Scientist: The target is single-stranded DNA-binding protein from Helicobacter bizzozeronii: MFNKITLVGHLTRDVELRHTPGGASIGKTGIATNHVYKRQDGSKAEETCFVDVDLFGRTAEVANQYLNKGSKVLIEGRLRLDSWNDQHGNKRSKHVVVAENLVMLDSKKESGGQVGGSQSELP

The starting design is a 66-residue minibinder: SLEAAYERYANGPFGLFFEEGMRIVEENKDTNSQEEILSMIWNLGEDFGPEADPAVDEFFEAFENQ

Predicted structure:
Amino acid sequence: MFNKITLVGHLTRDVELRHTPGGASIGKTGIATNHVYKRQDGSKAEETCFVDVDLFGRTAEVANQYLNKGSKVLIEGRLRLDSWNDQHGNKRSKHVVVAENLVMLDSKKESGGQVGGSQSELP
Amino acid sequence: SLEAAYERYANGPFGLFFEEGMRIVEENKDTNSQEEILSMIWNLGEDFGPEADPAVDEFFEAFENQ
């Protein structure tokens, strides 16, 4: 089976960071990616896809340090479905991109930079 | 331990958080890393609201000290 996702887009919020007691880093943010197409009547349409992103380890730390809401990035990772029961007993779910690699695309400071995921080793 | 942390919260407003958190651990322990599981626990805590932040911290401590 194959599960890979690659997105270019802009962060929807600043990267939040938590550390585990053992010192591992977990980061959370979101990405907005746009798709422009033509409708059957010839008019332009734009769809924006929003998806949450989990980051780990050094990738989380660097993302938290250097990126902000609106930062442009390329993210490579896999899609994960999170499911839970909320406090009212309702079943909830969301898809999350588990980032394995992150490239900073902002022209302001670092163009083309690459940051590996929290569990990833550069091959 | 998670059981000890659960006992501290079982009669309070976040007993359900610990119950569901332990279910998430059991359902994902064979397919996901510890850090990924804890990110799911963080998401669960956000669903309960900011008052759950100390319970999330307690869960992180208990989970890693098992």
């Amino acid at each position: 089976m194959f599960n890979k996702i690659t997105l270019v887009g802009h962060l929807t919020r600043d990267v939040e960071l938590r550390h585990t007691p053992g010192g591992a880093s977990i980061g959370k943010t979101g990405i907005a990616t746009n798709h422009v197409y033509k409708r059957q009547d010839g008019s332009k349409a734009e769809e924006t896809c929003f998806v949450d992103v989990d980051l780990f380890g050094r990738t989380a730390e660097v993302a938290n340090q250097y990126l902000n809401k609106g930062s442009k990035v390329l993210i490579e990772g896999r899609l994960r479905l999170d499911s839970w029961n909320d406090q009212h007993g309702n079943k909830r779910s969301k898809h999350v991109v588990v980032a394995e690699n992150l490239v900073m695309l902002d022209s302001k400071k670092e163009s083309g930079g690459q940051v590996g995921g929290s569990q990833s080793e550069l091959p | 331990s998670l059981e000890a942390a659960y006992e501290r919260y079982a009669n309070g407003p976040f007993g359900l958080f610990f119950e569901e958190g332990m279910r998430i651990v059991e359902e994902n322990k064979d397919t996901n890393s510890q850090e990924e599981i804890l990110s799911m626990i963080w998401n669960l805590g956000e669903d309960f609201g900011p008052e759950a932040d100390p319970a999330v911290d307690e869960f992180f401590e208990a989970f890693e000290n098992q």

How does it sit?

Colleague: Binder helix 3 lies across the target's strands, with Trp42 against target Arg18, Ile26 and Lys28, and Glu36 paired with target Arg78 and Arg80. From helix 2, Glu20 meets target Trp84 and Asn85. Helix 4 covers the target from Arg18 to the Pro21 loop. All structures and effects on binding here are computational predictions, not experimental measurements.

Scientist: What happens with binder mutations p.Trp42Tyr and p.Val56Ser?

Colleague: The variant is expected to reduce affinity. Tyr42 keeps target Arg18, Ile26 and Lys28 but loses Glu16, Leu17 and Gly27. In helix 4, Ser56 only grazes the target Arg18 that valine rested against. Both side chains shrink, so either could contribute.

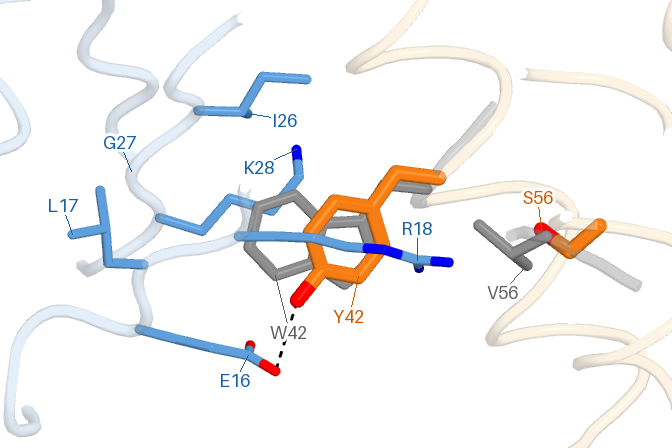
Mutations p.Trp42Tyr and p.Val56Ser (old side chains gray, new orange) beside target Glu16, Arg18, Ile26 and Lys28 (blue). Only one of the repeated predictions is pictured each time, with dashes for its possible hydrogen bonds; the description keeps to bonds found in a majority of the models.

Scientist: And p.Leu38Glu, in helix 3?

Colleague: The predicted effect is positive, and this becomes the parent sequence. Glutamate rests against target Thr20 as leucine did, so its own contact explains little. Nearby, binder Ser39 gains hydrogen bonds to target Lys28 while losing one to Arg80. Extra negative charge may suit this basic surface, though that is an inference.

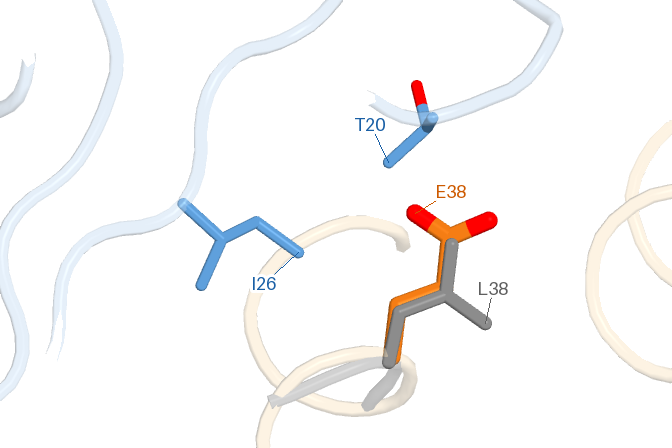
Mutation p.Leu38Glu with target Thr20 and Ile26.

Scientist: What about p.Asn32Asp with p.Trp42Leu?

Colleague: Affinity is expected to fall relative to the new parent. Binder residue 32, in a loop, only skims the target in either form. Leu42 retains target Arg18, Ile26 and Lys28 but misses Glu16. Losing the broad indole ring is the likelier cause, although the pair leaves that unsettled.

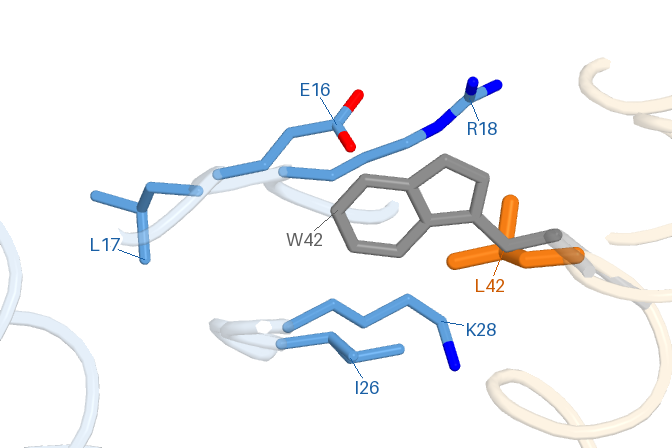
Mutation p.Trp42Leu among target Glu16, Arg18, Ile26 and Lys28.

Scientist: How do p.Glu20Ala and p.Glu46His fare?

Colleague: Their predicted effect is negative. Ala20 gives up the packing on target Trp84 and the hydrogen bonds to the side chain and backbone of Asn85. In helix 3, His46 removes a like-charge approach to target Glu16 but hardly touches it. Any relief there seems too small to compensate.

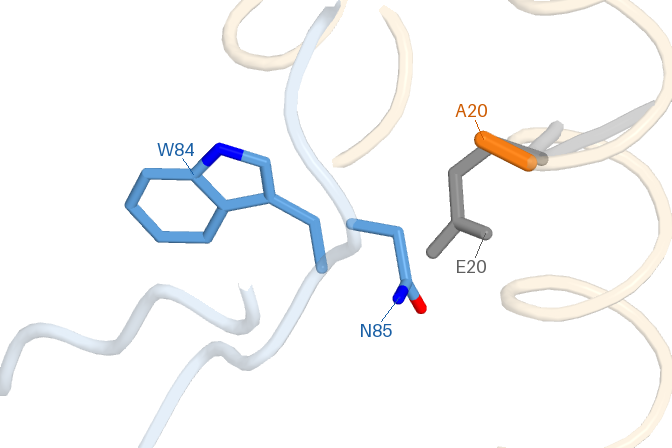
Mutation p.Glu20Ala beside target Trp84 and Asn85.

Scientist: And p.Trp42Arg alone?

Colleague: It is expected to reduce affinity sharply. No reliable bound arrangement emerges, so there are no new contacts to describe. Plausibly, a flexible positive side chain is a poor substitute for a flat ring between target Arg18 and Lys28, both positive themselves.

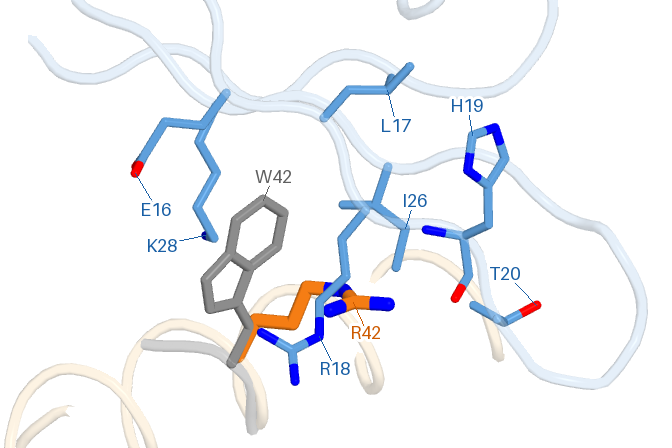
Mutation p.Trp42Arg, overlaid on the parent's pose, with target Glu16, Arg18, Ile26 and Lys28.

Scientist: What do p.Leu16Ile and p.Glu36Arg do?

Colleague: Together they are expected to reduce affinity. In binder helix 2, residue 16 brushes target Gln87 either way. Arg36 loses glutamate's packing on target Phe56 and its salt bridges to Arg78 and Arg80. It reaches target Asp82 and the Leu81 backbone instead, but puts positive charge beside Arg80, probably a poor exchange.

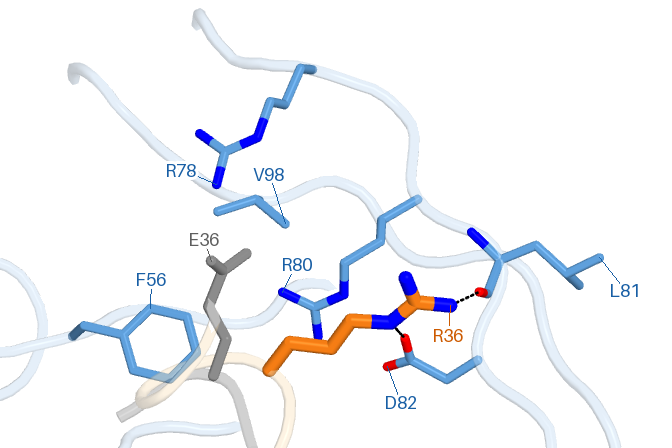
Mutation p.Glu36Arg with target Phe56, Arg78, Arg80, Leu81 and Asp82.

Scientist: Take p.Ser39Met with p.Glu64Gln.

Colleague: The predicted effect is roughly neutral, and the parent stays. Met39 trades hydrogen bonds to target Lys28 and Asp54 for wider packing, from Ile26 across to Phe56. In helix 4, Gln64 keeps target Pro21 but loses hydrogen bonds to Thr20 and the Gly22 backbone. Added packing may offset the lost polar contacts.

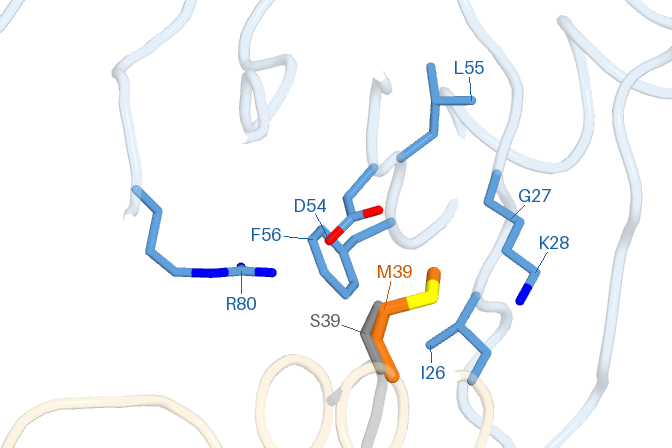
Mutation p.Ser39Met among target Ile26, Lys28, Asp54 and Phe56.

Scientist: What about p.Leu16Phe and p.Glu20Ile?

Colleague: The predicted effect is strongly negative. Phe16 settles against target Gln87, which leucine only brushed. Ile20 touches target Asp86 but abandons Trp84 and Asn85, and its side chain cannot form hydrogen bonds. Binder Ser39 and Asn43 also lose bonds to target Lys28 and Lys94, suggesting that the disturbance spreads.

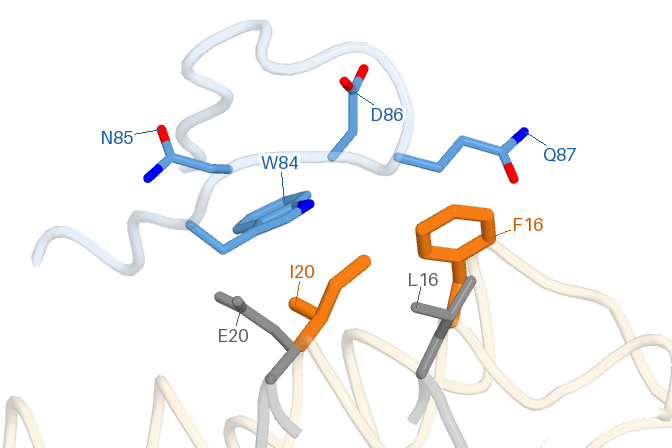
Mutations p.Leu16Phe and p.Glu20Ile beside target Trp84, Asn85, Asp86 and Gln87.

Scientist: And p.Trp42Glu?

Colleague: A large drop in affinity is expected. Glu42 forms a salt bridge with target Arg18 and still touches Lys28, but loses Ile26 and Glu16. With either charge faring badly here, the site appears to need tryptophan's broad, largely nonpolar surface.

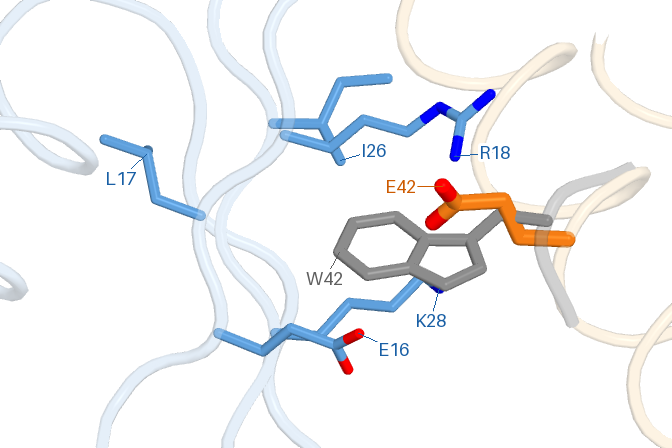
Mutation p.Trp42Glu with target Glu16, Arg18, Ile26 and Lys28.

Scientist: How about p.Phe48Leu, in helix 3?

Colleague: That mutation is expected to reduce affinity. Both residues lie against target Gln87, so the contacts don't explain it. The ring may offer a better face to the glutamine or help support the binder's fold.

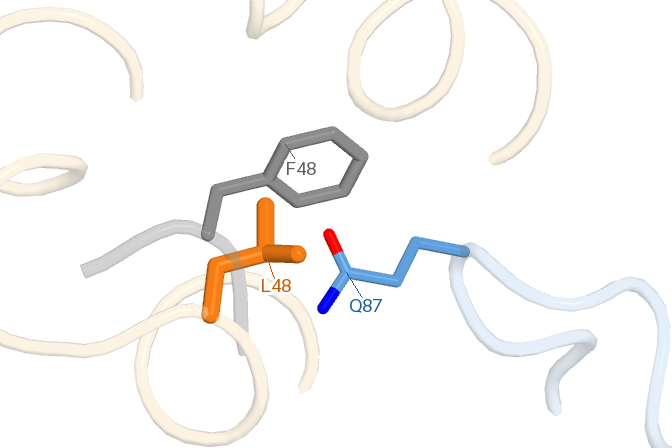
Mutation p.Phe48Leu next to target Gln87.

Scientist: What comes of p.Asn43Asp with p.Asp57Glu?

Colleague: This variant is expected to enhance affinity and becomes the parent sequence. In helix 3, Asn43 made a hydrogen bond to target Lys94, whereas Asp43 forms salt bridges with both Lys28 and Lys94, despite lying near Asp82. In helix 4, Glu57 preserves the salt bridge to target Arg18. The new lysine pairing is a plausible explanation, but neither mutation is assessed alone.

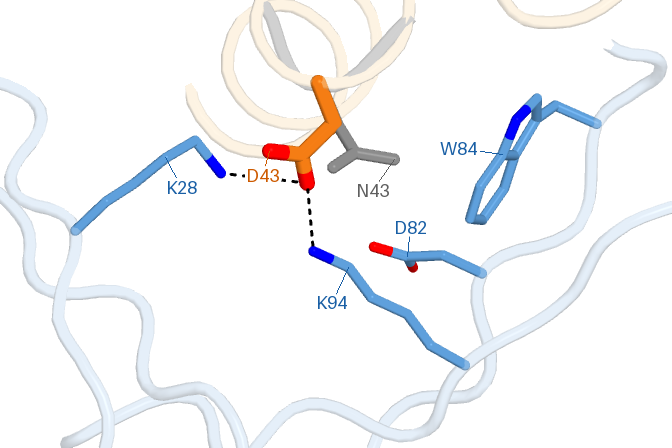
Mutation p.Asn43Asp among target Lys28, Asp82, Trp84 and Lys94.

Scientist: And p.Ile24Tyr, in helix 2?

Colleague: Its predicted effect is negative. Isoleucine skims target Ser83 and Trp84, and tyrosine merely skims Asp82 and Ser83. Binder Met40 also loses its packing on target Arg80. The larger ring may unsettle its neighbors without gaining a firm contact.

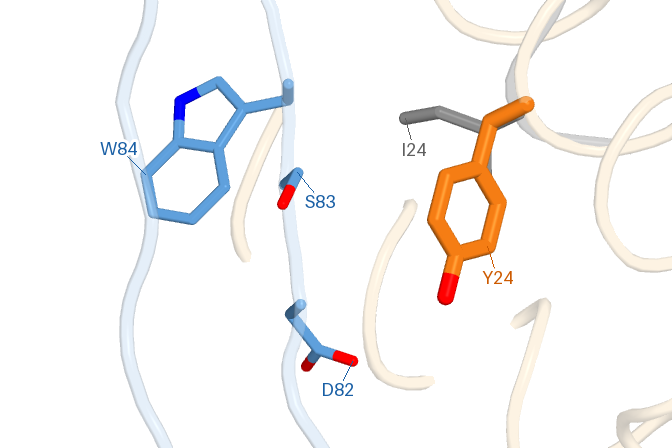
Mutation p.Ile24Tyr near target Asp82, Ser83 and Trp84.

Scientist: What about p.Glu20Thr and p.Glu36Met?

Colleague: Affinity is expected to drop substantially. The shorter Thr20 loses target Trp84 and only grazes Asn85. Met36 lies against target Phe56, Arg80 and Val98 but cannot keep the salt bridges to Arg78 and Arg80. The nonpolar contact apparently fails to cover the combined losses.

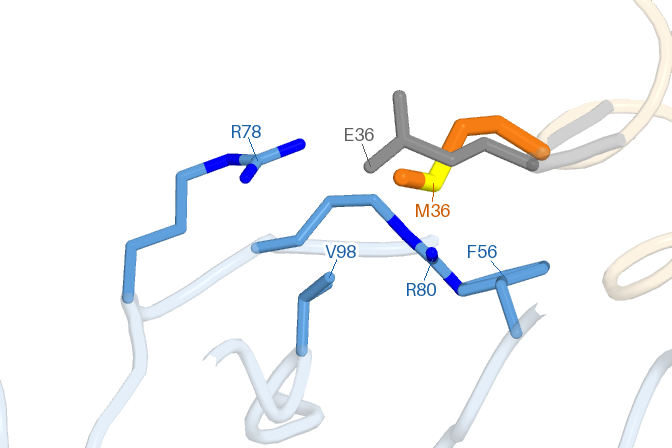
Mutation p.Glu36Met with target Phe56, Arg78, Arg80 and Val98.

Scientist: And p.Glu20Lys with p.Glu35His?

Colleague: The predicted effect is negative. Lys20 leaves target Trp84 and Asn85 for Asp86 and Gln87, hydrogen bonding to the Asp86 backbone. In helix 3, His35 keeps glutamate's packing on target Ala24 and Phe56. The displaced contact at binder position 20 is the more visible change, though both mutations also remove negative charge.

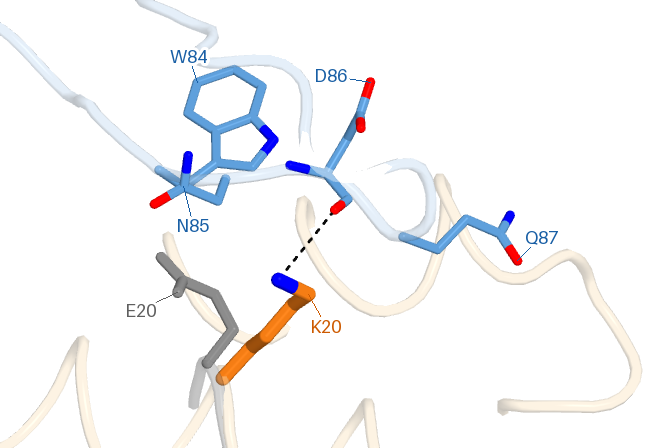
Mutation p.Glu20Lys beside target Trp84, Asn85, Asp86 and Gln87.

Scientist: How does p.Glu20Asp fare with p.Glu36Arg?

Colleague: The pair is expected to reduce affinity greatly. Asp20 keeps the hydrogen bonds to target Asn85 but, being shorter, loses Trp84. Arg36 again swaps salt bridges with target Arg78 and Arg80 for one with Asp82, while crowding Arg80 with like charge. Binder Glu57 also loses its pairing with target Arg18. How much each mutation costs is unclear.

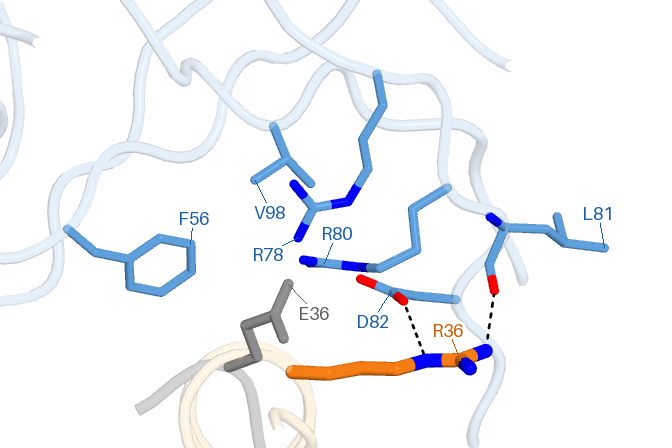
Mutation p.Glu36Arg among target Phe56, Arg78, Arg80, Leu81 and Asp82.

Scientist: What about p.Glu38Gln and p.Asp47Glu, both in helix 3?

Colleague: Predicted affinity is essentially unchanged, so the parent is kept. Gln38 still rests on target Thr20, which casts some doubt on charge as the reason for the earlier gain there. Glu47 keeps a backbone hydrogen bond to target Gln87 but loses the bond to Trp84 and approaches the negative Asp86. The changes are either tolerated or offset each other.

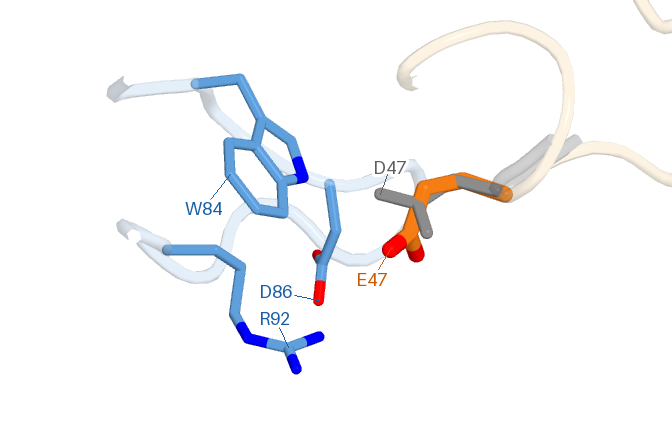
Mutation p.Asp47Glu with target Trp84, Asp86 and Arg92.

Scientist: Which design comes out best overall?

Colleague: The one carrying p.Leu38Glu, p.Asn43Asp and p.Asp57Glu. Its interface is confidently modeled, and its predicted affinity is far higher than the starting design's. Its sequence is: SLEAAYERYANGPFGLFFEEGMRIVEENKDTNSQEEIESMIWDLGEDFGPEADPAVEEFFEAFENQ

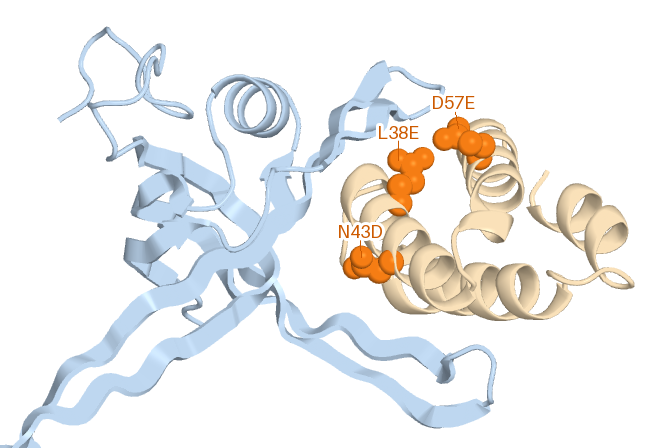
The final complex, with the target pale blue, the binder pale orange and side chains that differ from the start as orange spheres.

Scientist: So what does this target want from a binder?

Colleague: The predictions favor a broad aromatic anchor surrounded by well-placed acidic residues. Binder Trp42 supplies the anchor against target Arg18, Ile26 and Lys28. Among the binder's acids, Glu36 pairs with target Arg78 and Arg80, Asp43 with Lys28 and Lys94, and Asp53 and Glu57 with Arg18. Binder Glu20 has the length and polarity to engage both target Trp84 and Asn85, although the evidence on these acids comes from paired mutations. At binder position 38, glutamate is favored over leucine, and at 48, phenylalanine over leucine.

The predictions argue against smaller or charged replacements for the binder's Trp42, tyrosine at its position 24, and replacing its Glu20 or Glu36, including with arginine facing target Arg80. A new salt bridge or extra packing is not enough in these models when it displaces a better-fitting contact.